# Substitutions in a minibinder against a bacterial ankyrin repeat protein

The target is a bacterial ankyrin repeat domain-containing protein.

Target sequence: MVKEFVIAAHGNLEKTKVMLAAEPGLVNATWDWGGGDFEQAIGGAGHMGRKDIADFLISQGARMDIFVAAMLGDLDLVKAWLQAQPHQATARGPHGIPLLVHAQMGAKNGVKEASGVVEFLQSMAASQKA

Starting minibinder sequence: SEERRRRIADLFIRVNWEVLSKVLREVQDEVPDDEFADIYMLALDGHKRLFARQIAANPGLEVDEEAIVQALLRRIREARRAAQ

Predicted complex (target, then binder):
């Protein structure tokens, strides 16, 4: 059930809604893909650039992280997170998918503000060489 | 049939993330963050093509996930070498 729900959140909004209505406890349930690759439903929506699924899950009490914030294009939140936890600039989310890629997937799927997060993360990486 | 198409679609999505979890984690230390989006898209497309081949060859809907994992790893590594 948890695995099926996490999978649904990668691309199927209607199945995500149906499953969560039947079992509300799934909202923050975590699947281990093996070797510590832990993923919640909102994580799948994050790296797939699915703002519609992420927004739905947040409305239902899903916990957010920096990866989802990057996909959603919330630059202020990303900056605040990195100020508090600088090591997350090089962190990888589910499946080893980088923070930068989450923002890129949001931008690719039409989340316009995510382009600003892409630019910010790229400029920060360039500044670290100086 | 419509039922068969639905079963194939559900199987595709489930197998996709079983496979991609293994593949992307296997290569994560080899691929820089700024190249990872290309590898991610290559893996998604490659899985789609390899899965379709297995379904075409096996009407019983049995899928050899490990064969897909190994084929994707080869394709990713070949693509990276070709880009050098």
């Amino acid at each position: 059930m948890v695995k099926e729900f996490v999978i649904a959140a990668h691309g199927n909004l209607e199945k995500t809604k149906v499953m969560l209505a039947a079992e509300p406890g799934l909202v923050n349930a975590t699947w281990d893909w093996g070797g510590g690759d832990f993923e919640q439903a909102i994580g799948g929506a994050g790296h797939m650039g699915r703002k519609d699924i992420a927004d739905f899950l947040i409305s239902q009490g899903a916990r957010m992280d920096i990866f989802v914030a990057a996909m959603l294009g919330d630059l202020d939140l990303v900056k605040a997170w990195l100020q508090a936890q600088p090591h997350q600039a090089t962190a990888r989310g589910p499946h080893g998918i980088p923070l930068l890629v989450h923002a890129q997937m949001g931008a690719k799927n039409g989340v316009k503000e995510a382009s600003g997060v892409v630019e910010f993360l790229q400029s920060m990486a360039a500044s670290q060489k100086a | 049939s419509e039922e068969r198409r639905r079963r194939i679609a559900d199987l595709f999505i489930r197998v996709n993330w079983e496979v991609l979890s293994k593949v992307l984690r296997e290569v994560q230390d080899e691929v820089p963050d700024d190249e990872f989006a290309d590898i991610y898209m290559l893996a998604l497309d490659g899985h789609k093509r390899l899965f379709a081949r297995q379904i075409a060859a096996n009407p019983g809907l049995e899928v050899d996930e490990e064969a897909i994992v190994q084929a994707l790893l080869r394709r990713i590594r070949e693509a990276r070498r070709a880009a050098q």

All structures and binding effects here are computed predictions, not experimental measurements.

## Round 1: F36D and Y40F

The interaction made by the F36D/Y40F variant is predicted to lose much strength against the starting design, which remains the incumbent. In the binder's second helix, F36 rests against target R92, I97, P98 and V101, while Y40 hydrogen-bonds to target H47 and touches I97, V101 and M105. The variant cannot be placed reliably. A charge in a largely nonpolar patch and a missing hydroxyl are both plausible causes.

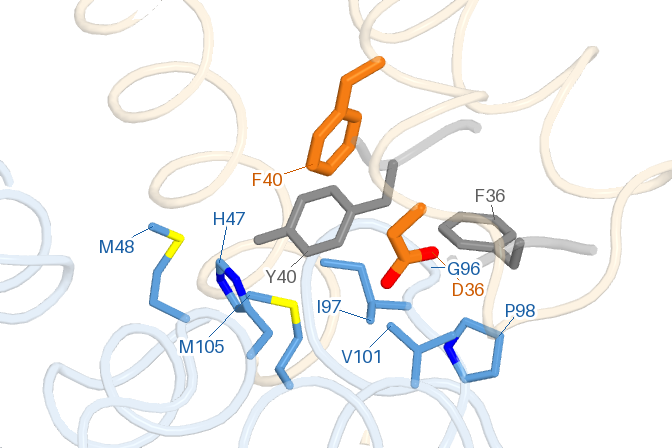
F36D and Y40F overlaid on the incumbent's placement, with old side chains gray, new ones orange and target residues, including H47, I97 and V101, blue. Here and below, any dashes link polar atoms that lie close in one sampled model; the text counts only contacts that most of the models share.

## Round 2: D33W, F36I and Y40I

According to the prediction, D33W, F36I and Y40I make the binder far worse at holding the target. Binder D33, also in the second helix, normally forms a salt bridge with target R92. Tryptophan cannot replace that charge, and the isoleucines remove two aromatic rings. No dependable complex emerges to show which loss matters most.

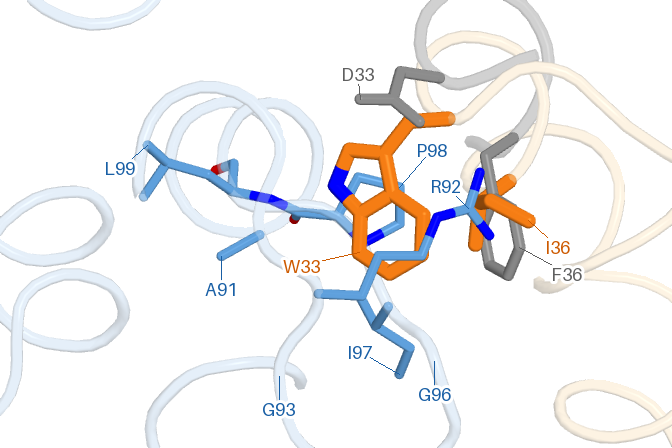
D33W and F36I overlaid on the incumbent's placement, near target R92, I97 and P98.

## Round 3: R14K and S21N

Carrying R14K and S21N, the binder is greatly impaired in predicted binding relative to the incumbent. In its first helix, R14 only grazes target I7, whereas S21 sits against target W33 and hydrogen-bonds to D37. Asparagine may fit poorly in the serine's space, although the variant's placement is uncertain and neither substitution is isolated.

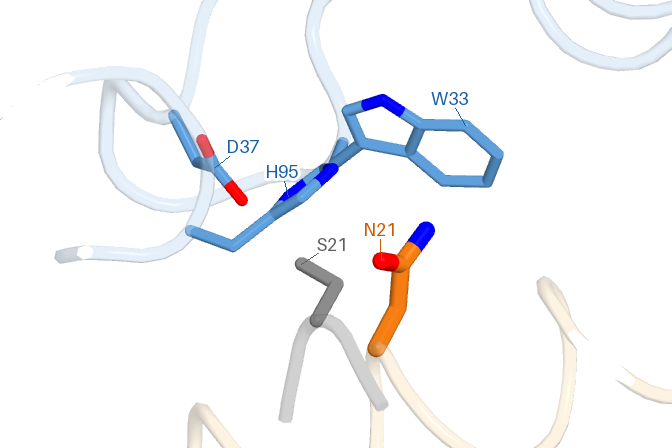
S21N with target W33, D37 and H95.

## Round 4: D33H and D34H

With D33H and D34H, the binder forms a modelled interaction far weaker than the incumbent's. Binder D33 pairs with target R92 and touches P98, while binder D34 merely brushes target L100. The variant finds no convincing arrangement, possibly because mostly neutral histidines cannot supply the negative charge that suits the arginine.

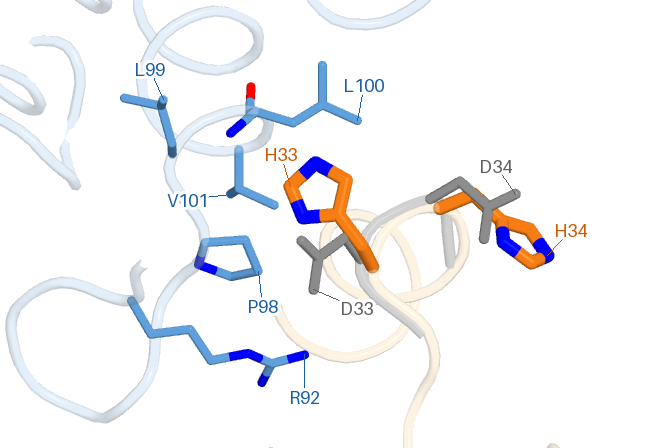
D33H and D34H overlaid on the incumbent's placement, beside target R92, P98 and L100.

## Round 5: R14K, V31F and Y40K

R14K, V31F and Y40K, when placed in the incumbent, shift predicted binding very unfavorably. Binder V31, in the loop, bonds to target R92 through its backbone, which phenylalanine could in principle preserve, and binder R14 is peripheral. Replacing the Y40 ring with a charge beside target I97, V101 and M105 seems the likelier problem, but no trustworthy structure confirms this.

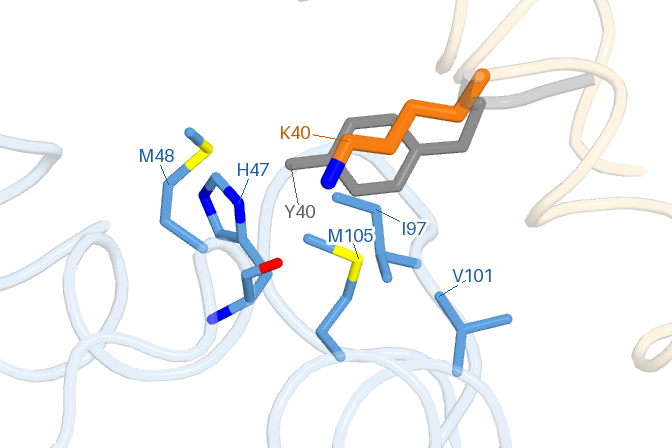
Y40K overlaid on the incumbent's placement, among target H47, I97, V101 and M105.

## Round 6: R7E

Computed binding after R7E appears about unchanged, and the substitution is not kept. Neither side chain at this first-helix position makes lasting contact with the target, which probably explains why charge reversal is tolerated. Binder R25 loses its packing against target G35 at no evident cost.

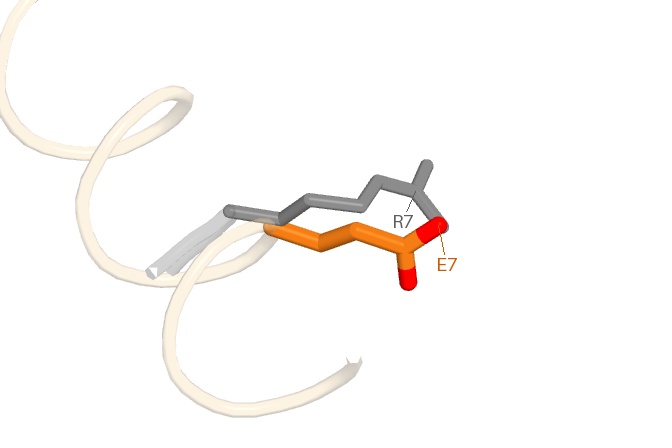
R7E, with no target residue near enough to draw.

## Round 7: S21G

The S21G variant's interaction is predicted to lose strength against the incumbent. Glycine gives up the serine's contact with target W33 and hydrogen bond to D37, and only skims D37 and H95. Binder R25 gains a salt bridge with target D37 but loses its bonds to the G34 and G35 backbone. A small polar side chain thus seems useful here, and glycine may also loosen the helix.

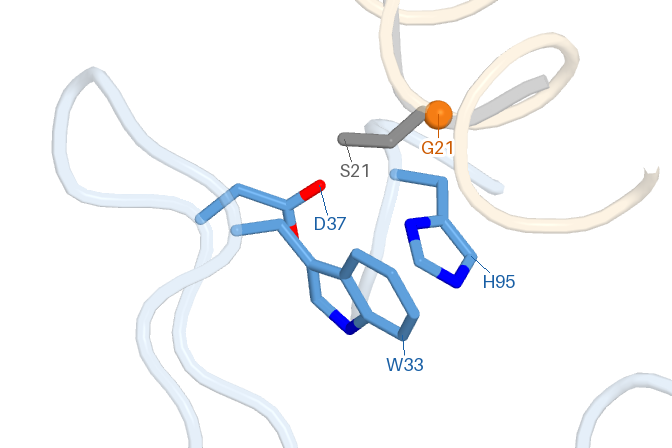
S21G beside target W33, D37 and H95.

## Round 8: W17N, S21H and Y40W

According to the prediction, W17N, S21H and Y40W leave the binder far less able to hold the target. Binder W17, in the first helix, spans target H10, W33, H47, M48 and H95; asparagine reaches only W33 and H10, hydrogen-bonding to the latter. Binder H21 bonds to target D37 and the W33 backbone, but W40 loses the tyrosine's bonds to target H47 and lies against I97 and P98. The binder shifts, and its new polar contacts apparently fail to repay the losses.

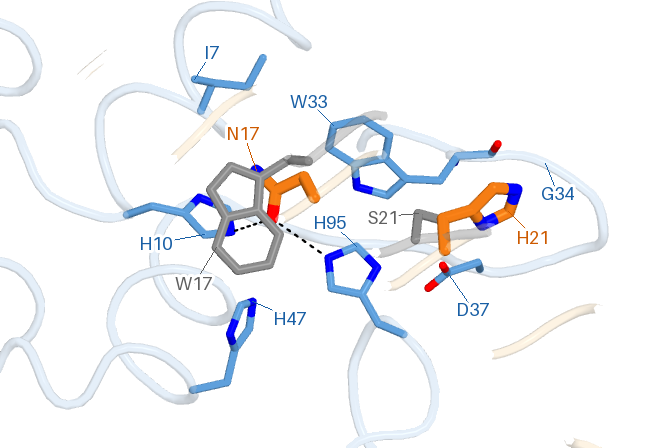
W17N and S21H with target H10, W33, D37, H47 and H95.

## Round 9: F36Y

Carrying F36Y, the binder is impaired in predicted binding relative to the incumbent. Tyrosine keeps the contacts with target R92, I97, P98 and V101 and adds hydrogen bonds to the H95 and G96 backbone, so contacts alone do not explain the result. Stripping water from the hydroxyl may cost more than those bonds return.

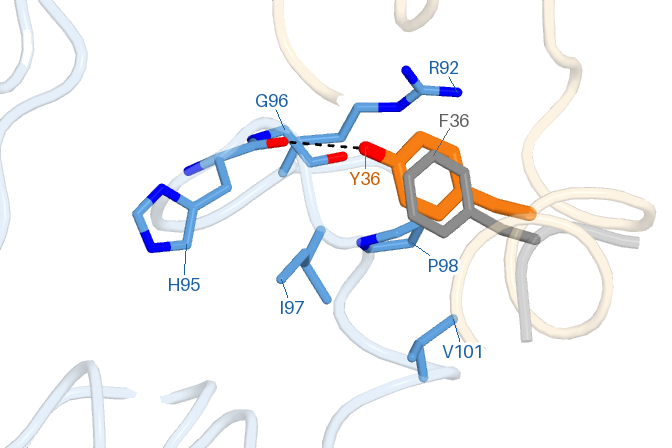
F36Y among target R92, H95, G96, I97, P98 and V101.

## Round 10: W17D and L24Y

With W17D and L24Y, the binder's modelled interaction is weaker than the incumbent's. Binder D17 hydrogen-bonds to target H10 and H95, but loses H47 and M48 and approaches the like charge of E39. Further along the helix, Y24 keeps the leucine's contact with target H95 while trading I97 for R92 and G96, and the binder shifts. Lost nonpolar contact and charge repulsion may both contribute.

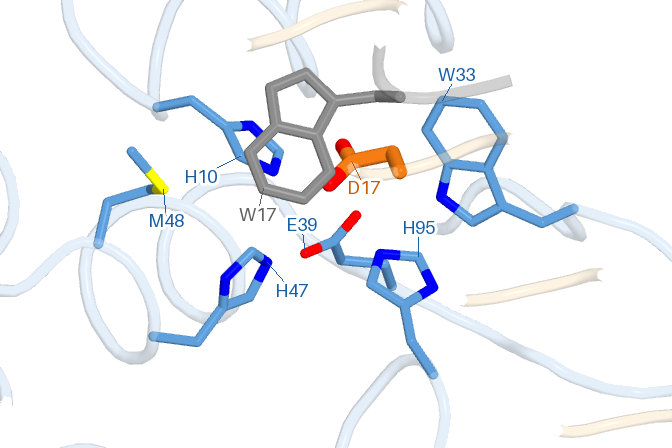
W17D with target H10, W33, E39 and H95.

## Round 11: E18W, V31Y and Y40F

Placed in the incumbent, E18W, V31Y and Y40F shift computed binding sharply for the worse. In the first helix, W18 forfeits the glutamate's salt bridge with target K3 and scarcely reaches W33. Binder Y31 loses the backbone bond to target R92, and F40 still touches target H47 but cannot hydrogen-bond to it. Polar links disappear at every site, so the blame cannot be apportioned.

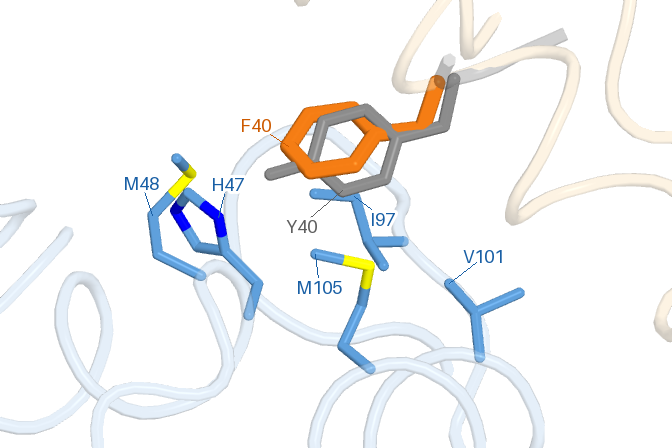
Y40F beside target H47, M48, I97 and M105.

## Round 12: F36E

Predicted binding after F36E is greatly reduced, and the starting design remains the incumbent. Exchanging the ring that covers target I97, P98 and V101 for a carboxylate is enough to leave the complex without a reliable structure. This patch appears to reject negative charge, suggesting that F36D could also have sufficed in round 1.

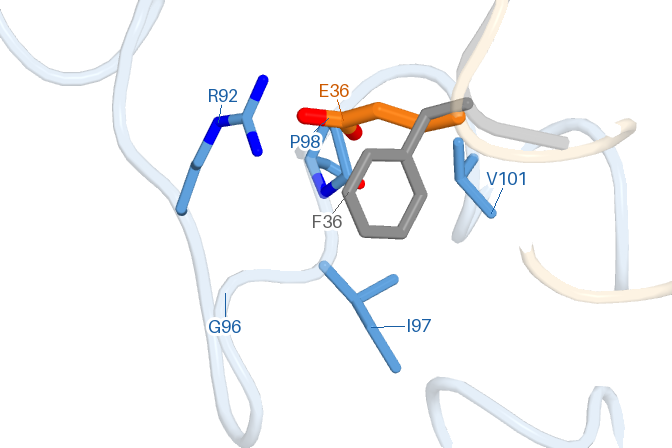
F36E overlaid on the incumbent's placement, near target R92, I97, P98 and V101.

## Round 13: A37L

The interaction made by the A37L variant is predicted to gain strength over the incumbent, which it replaces. Alanine in the binder's second helix hardly reaches target V101 and Q104, whereas leucine settles against Q104 and M105. The larger, helix-friendly side chain probably fills unused space beside binder F36 and Y40, extending their nonpolar surface.

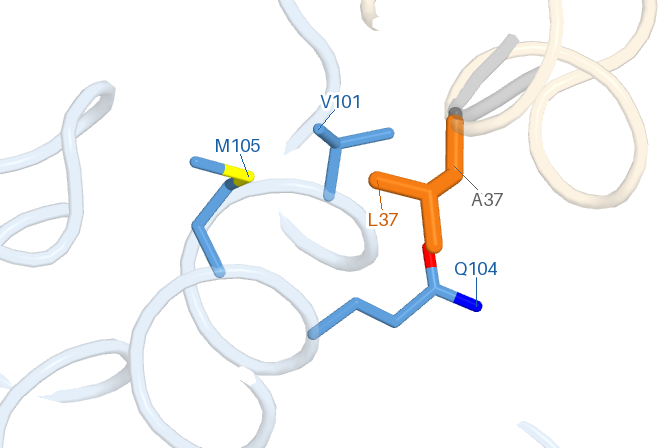
A37L with target V101, Q104 and M105.

## Round 14: M41I

According to the prediction, M41I makes the binder about as good at holding the target as before, and it is not retained. Both side chains lie against target K108 from the second helix. That contact seems indifferent to whether the nonpolar partner is flexible or branched.

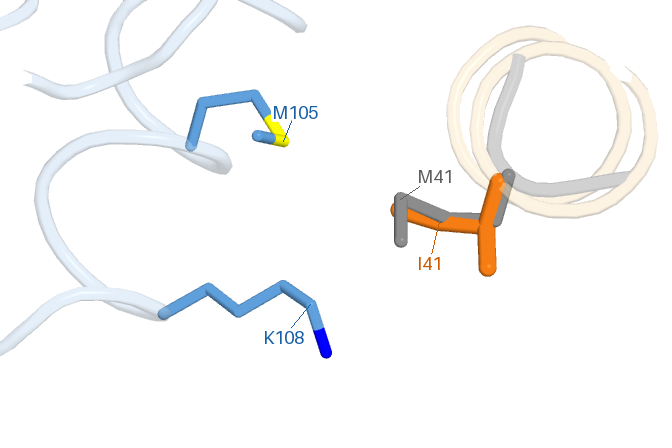
M41I with target M105 and K108.

## Round 15: I13E and R49E

Carrying I13E and R49E, the binder is improved in predicted binding and becomes the incumbent. In the first helix, E13 preserves the isoleucine's contact with target I7 and adds a salt bridge with K15. Binder position 49, in the second helix, has no persistent contact before or after. The bridge is the visible gain, though the change in overall charge could also matter.

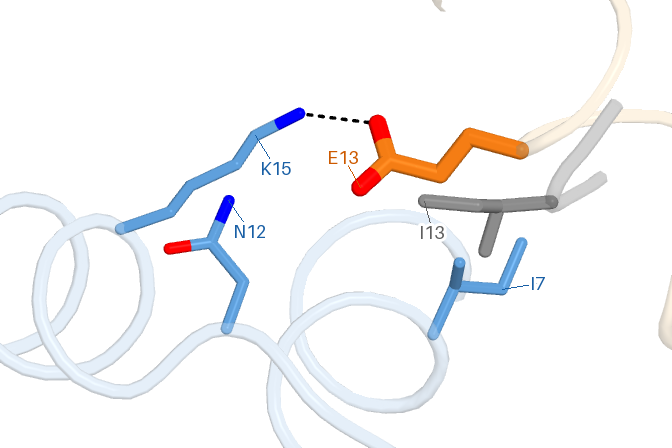
I13E near target I7, N12 and K15.

## Round 16: E13D, Y40L and M41E

With E13D, Y40L and M41E, the binder is expected to form a far weaker interaction than the incumbent does. No credible complex is obtained, so the causes are conjecture. The shorter aspartate may miss target K15, leucine cannot hydrogen-bond to target H47, and any attraction between binder E41 and target K108 is apparently insufficient.

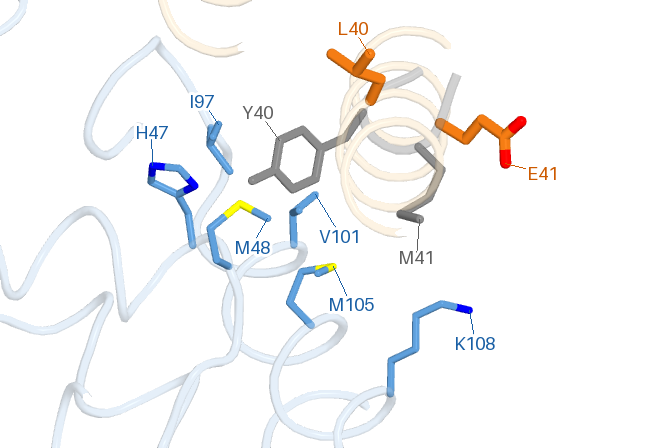
Y40L and M41E overlaid on the incumbent's placement, near target H47, M105 and K108.

## Round 17: R14I, N16R and R53E

R14I, N16R and R53E, when placed in the incumbent, shift predicted binding favorably, and all are carried forward. Binder I14 nestles against target I7, which arginine only grazed. Binder positions 16 and 53 make no sustained target contact before or after. Elsewhere, binder M41 gains contact with target M105, while E13 loses its bridge to target K15. Better nonpolar packing may outweigh that loss, but no substitution can be credited alone.

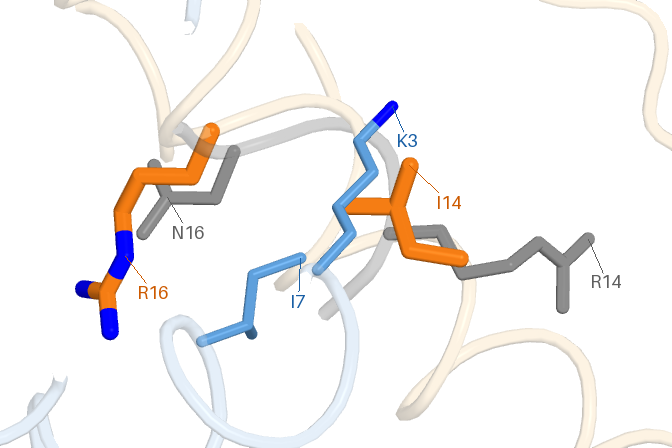
R14I and N16R with target K3 and I7.

## Round 18: I14E, Q28R and D38E

Computed binding after I14E, Q28R and D38E appears about unchanged, so the incumbent stays. Binder E14 still touches target I7 and adds a salt bridge with K3. In the first helix, R28 keeps the glutamine's backbone bond to target R92, and position 38 in the second remains without steady contact. Binder F36 loses contact with target R92, which may offset the new bridge.

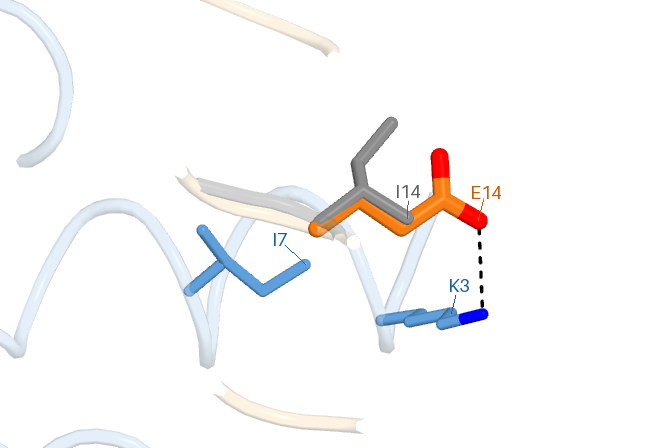
I14E with target K3 and I7.

## The design carrying I13E, R14I, N16R, A37L, R49E and R53E

The best design is the incumbent from round 17. Its interface is modelled with confidence, and it is predicted to bind far better than the starting design.

Final sequence: SEERRRRIADLFEIVRWEVLSKVLREVQDEVPDDEFLDIYMLALDGHKELFAEQIAANPGLEVDEEAIVQALLRRIREARRAAQ

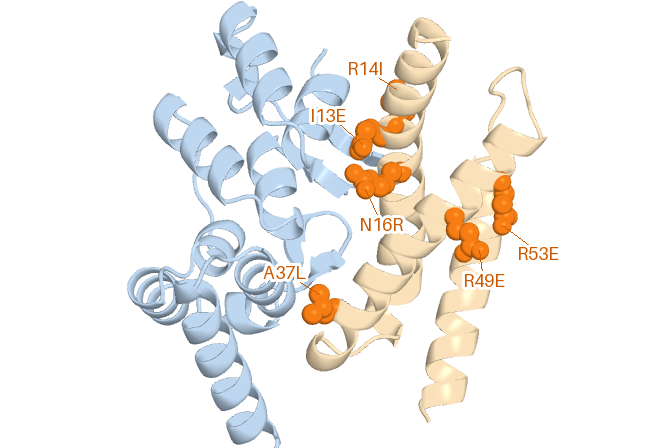
The whole final complex, with the target pale blue, the binder pale orange and side chains that differ from the start as orange spheres.

The predictions favor an aromatic core on the binder: phenylalanine at 36 against target I97, P98 and V101, tyrosine at 40 bonded to target H47, and tryptophan at 17 spanning target H10, W33, H47, M48 and H95. The evidence is most direct for F36, since the other two change only alongside further substitutions. Around this core, they favor keeping the small polar S21 at target D37, the acidic E18 and D33 opposite target K3 and R92, and the backbone bonds from binder positions 28 and 31 to R92.

Predicted gains lie at the margins, with leucine at binder position 37 reaching target Q104 and M105 and, less certainly, glutamate at 13 and isoleucine or glutamate at 14 covering target I7. The predictions disfavor an acid or an added hydroxyl at 36, glycine at 21, and combinations that replace W17, D33 or Y40. Extra hydrogen bonds and salt bridges do not reliably raise modelled affinity, so the favored approach is to preserve the core and extend the packing beside it.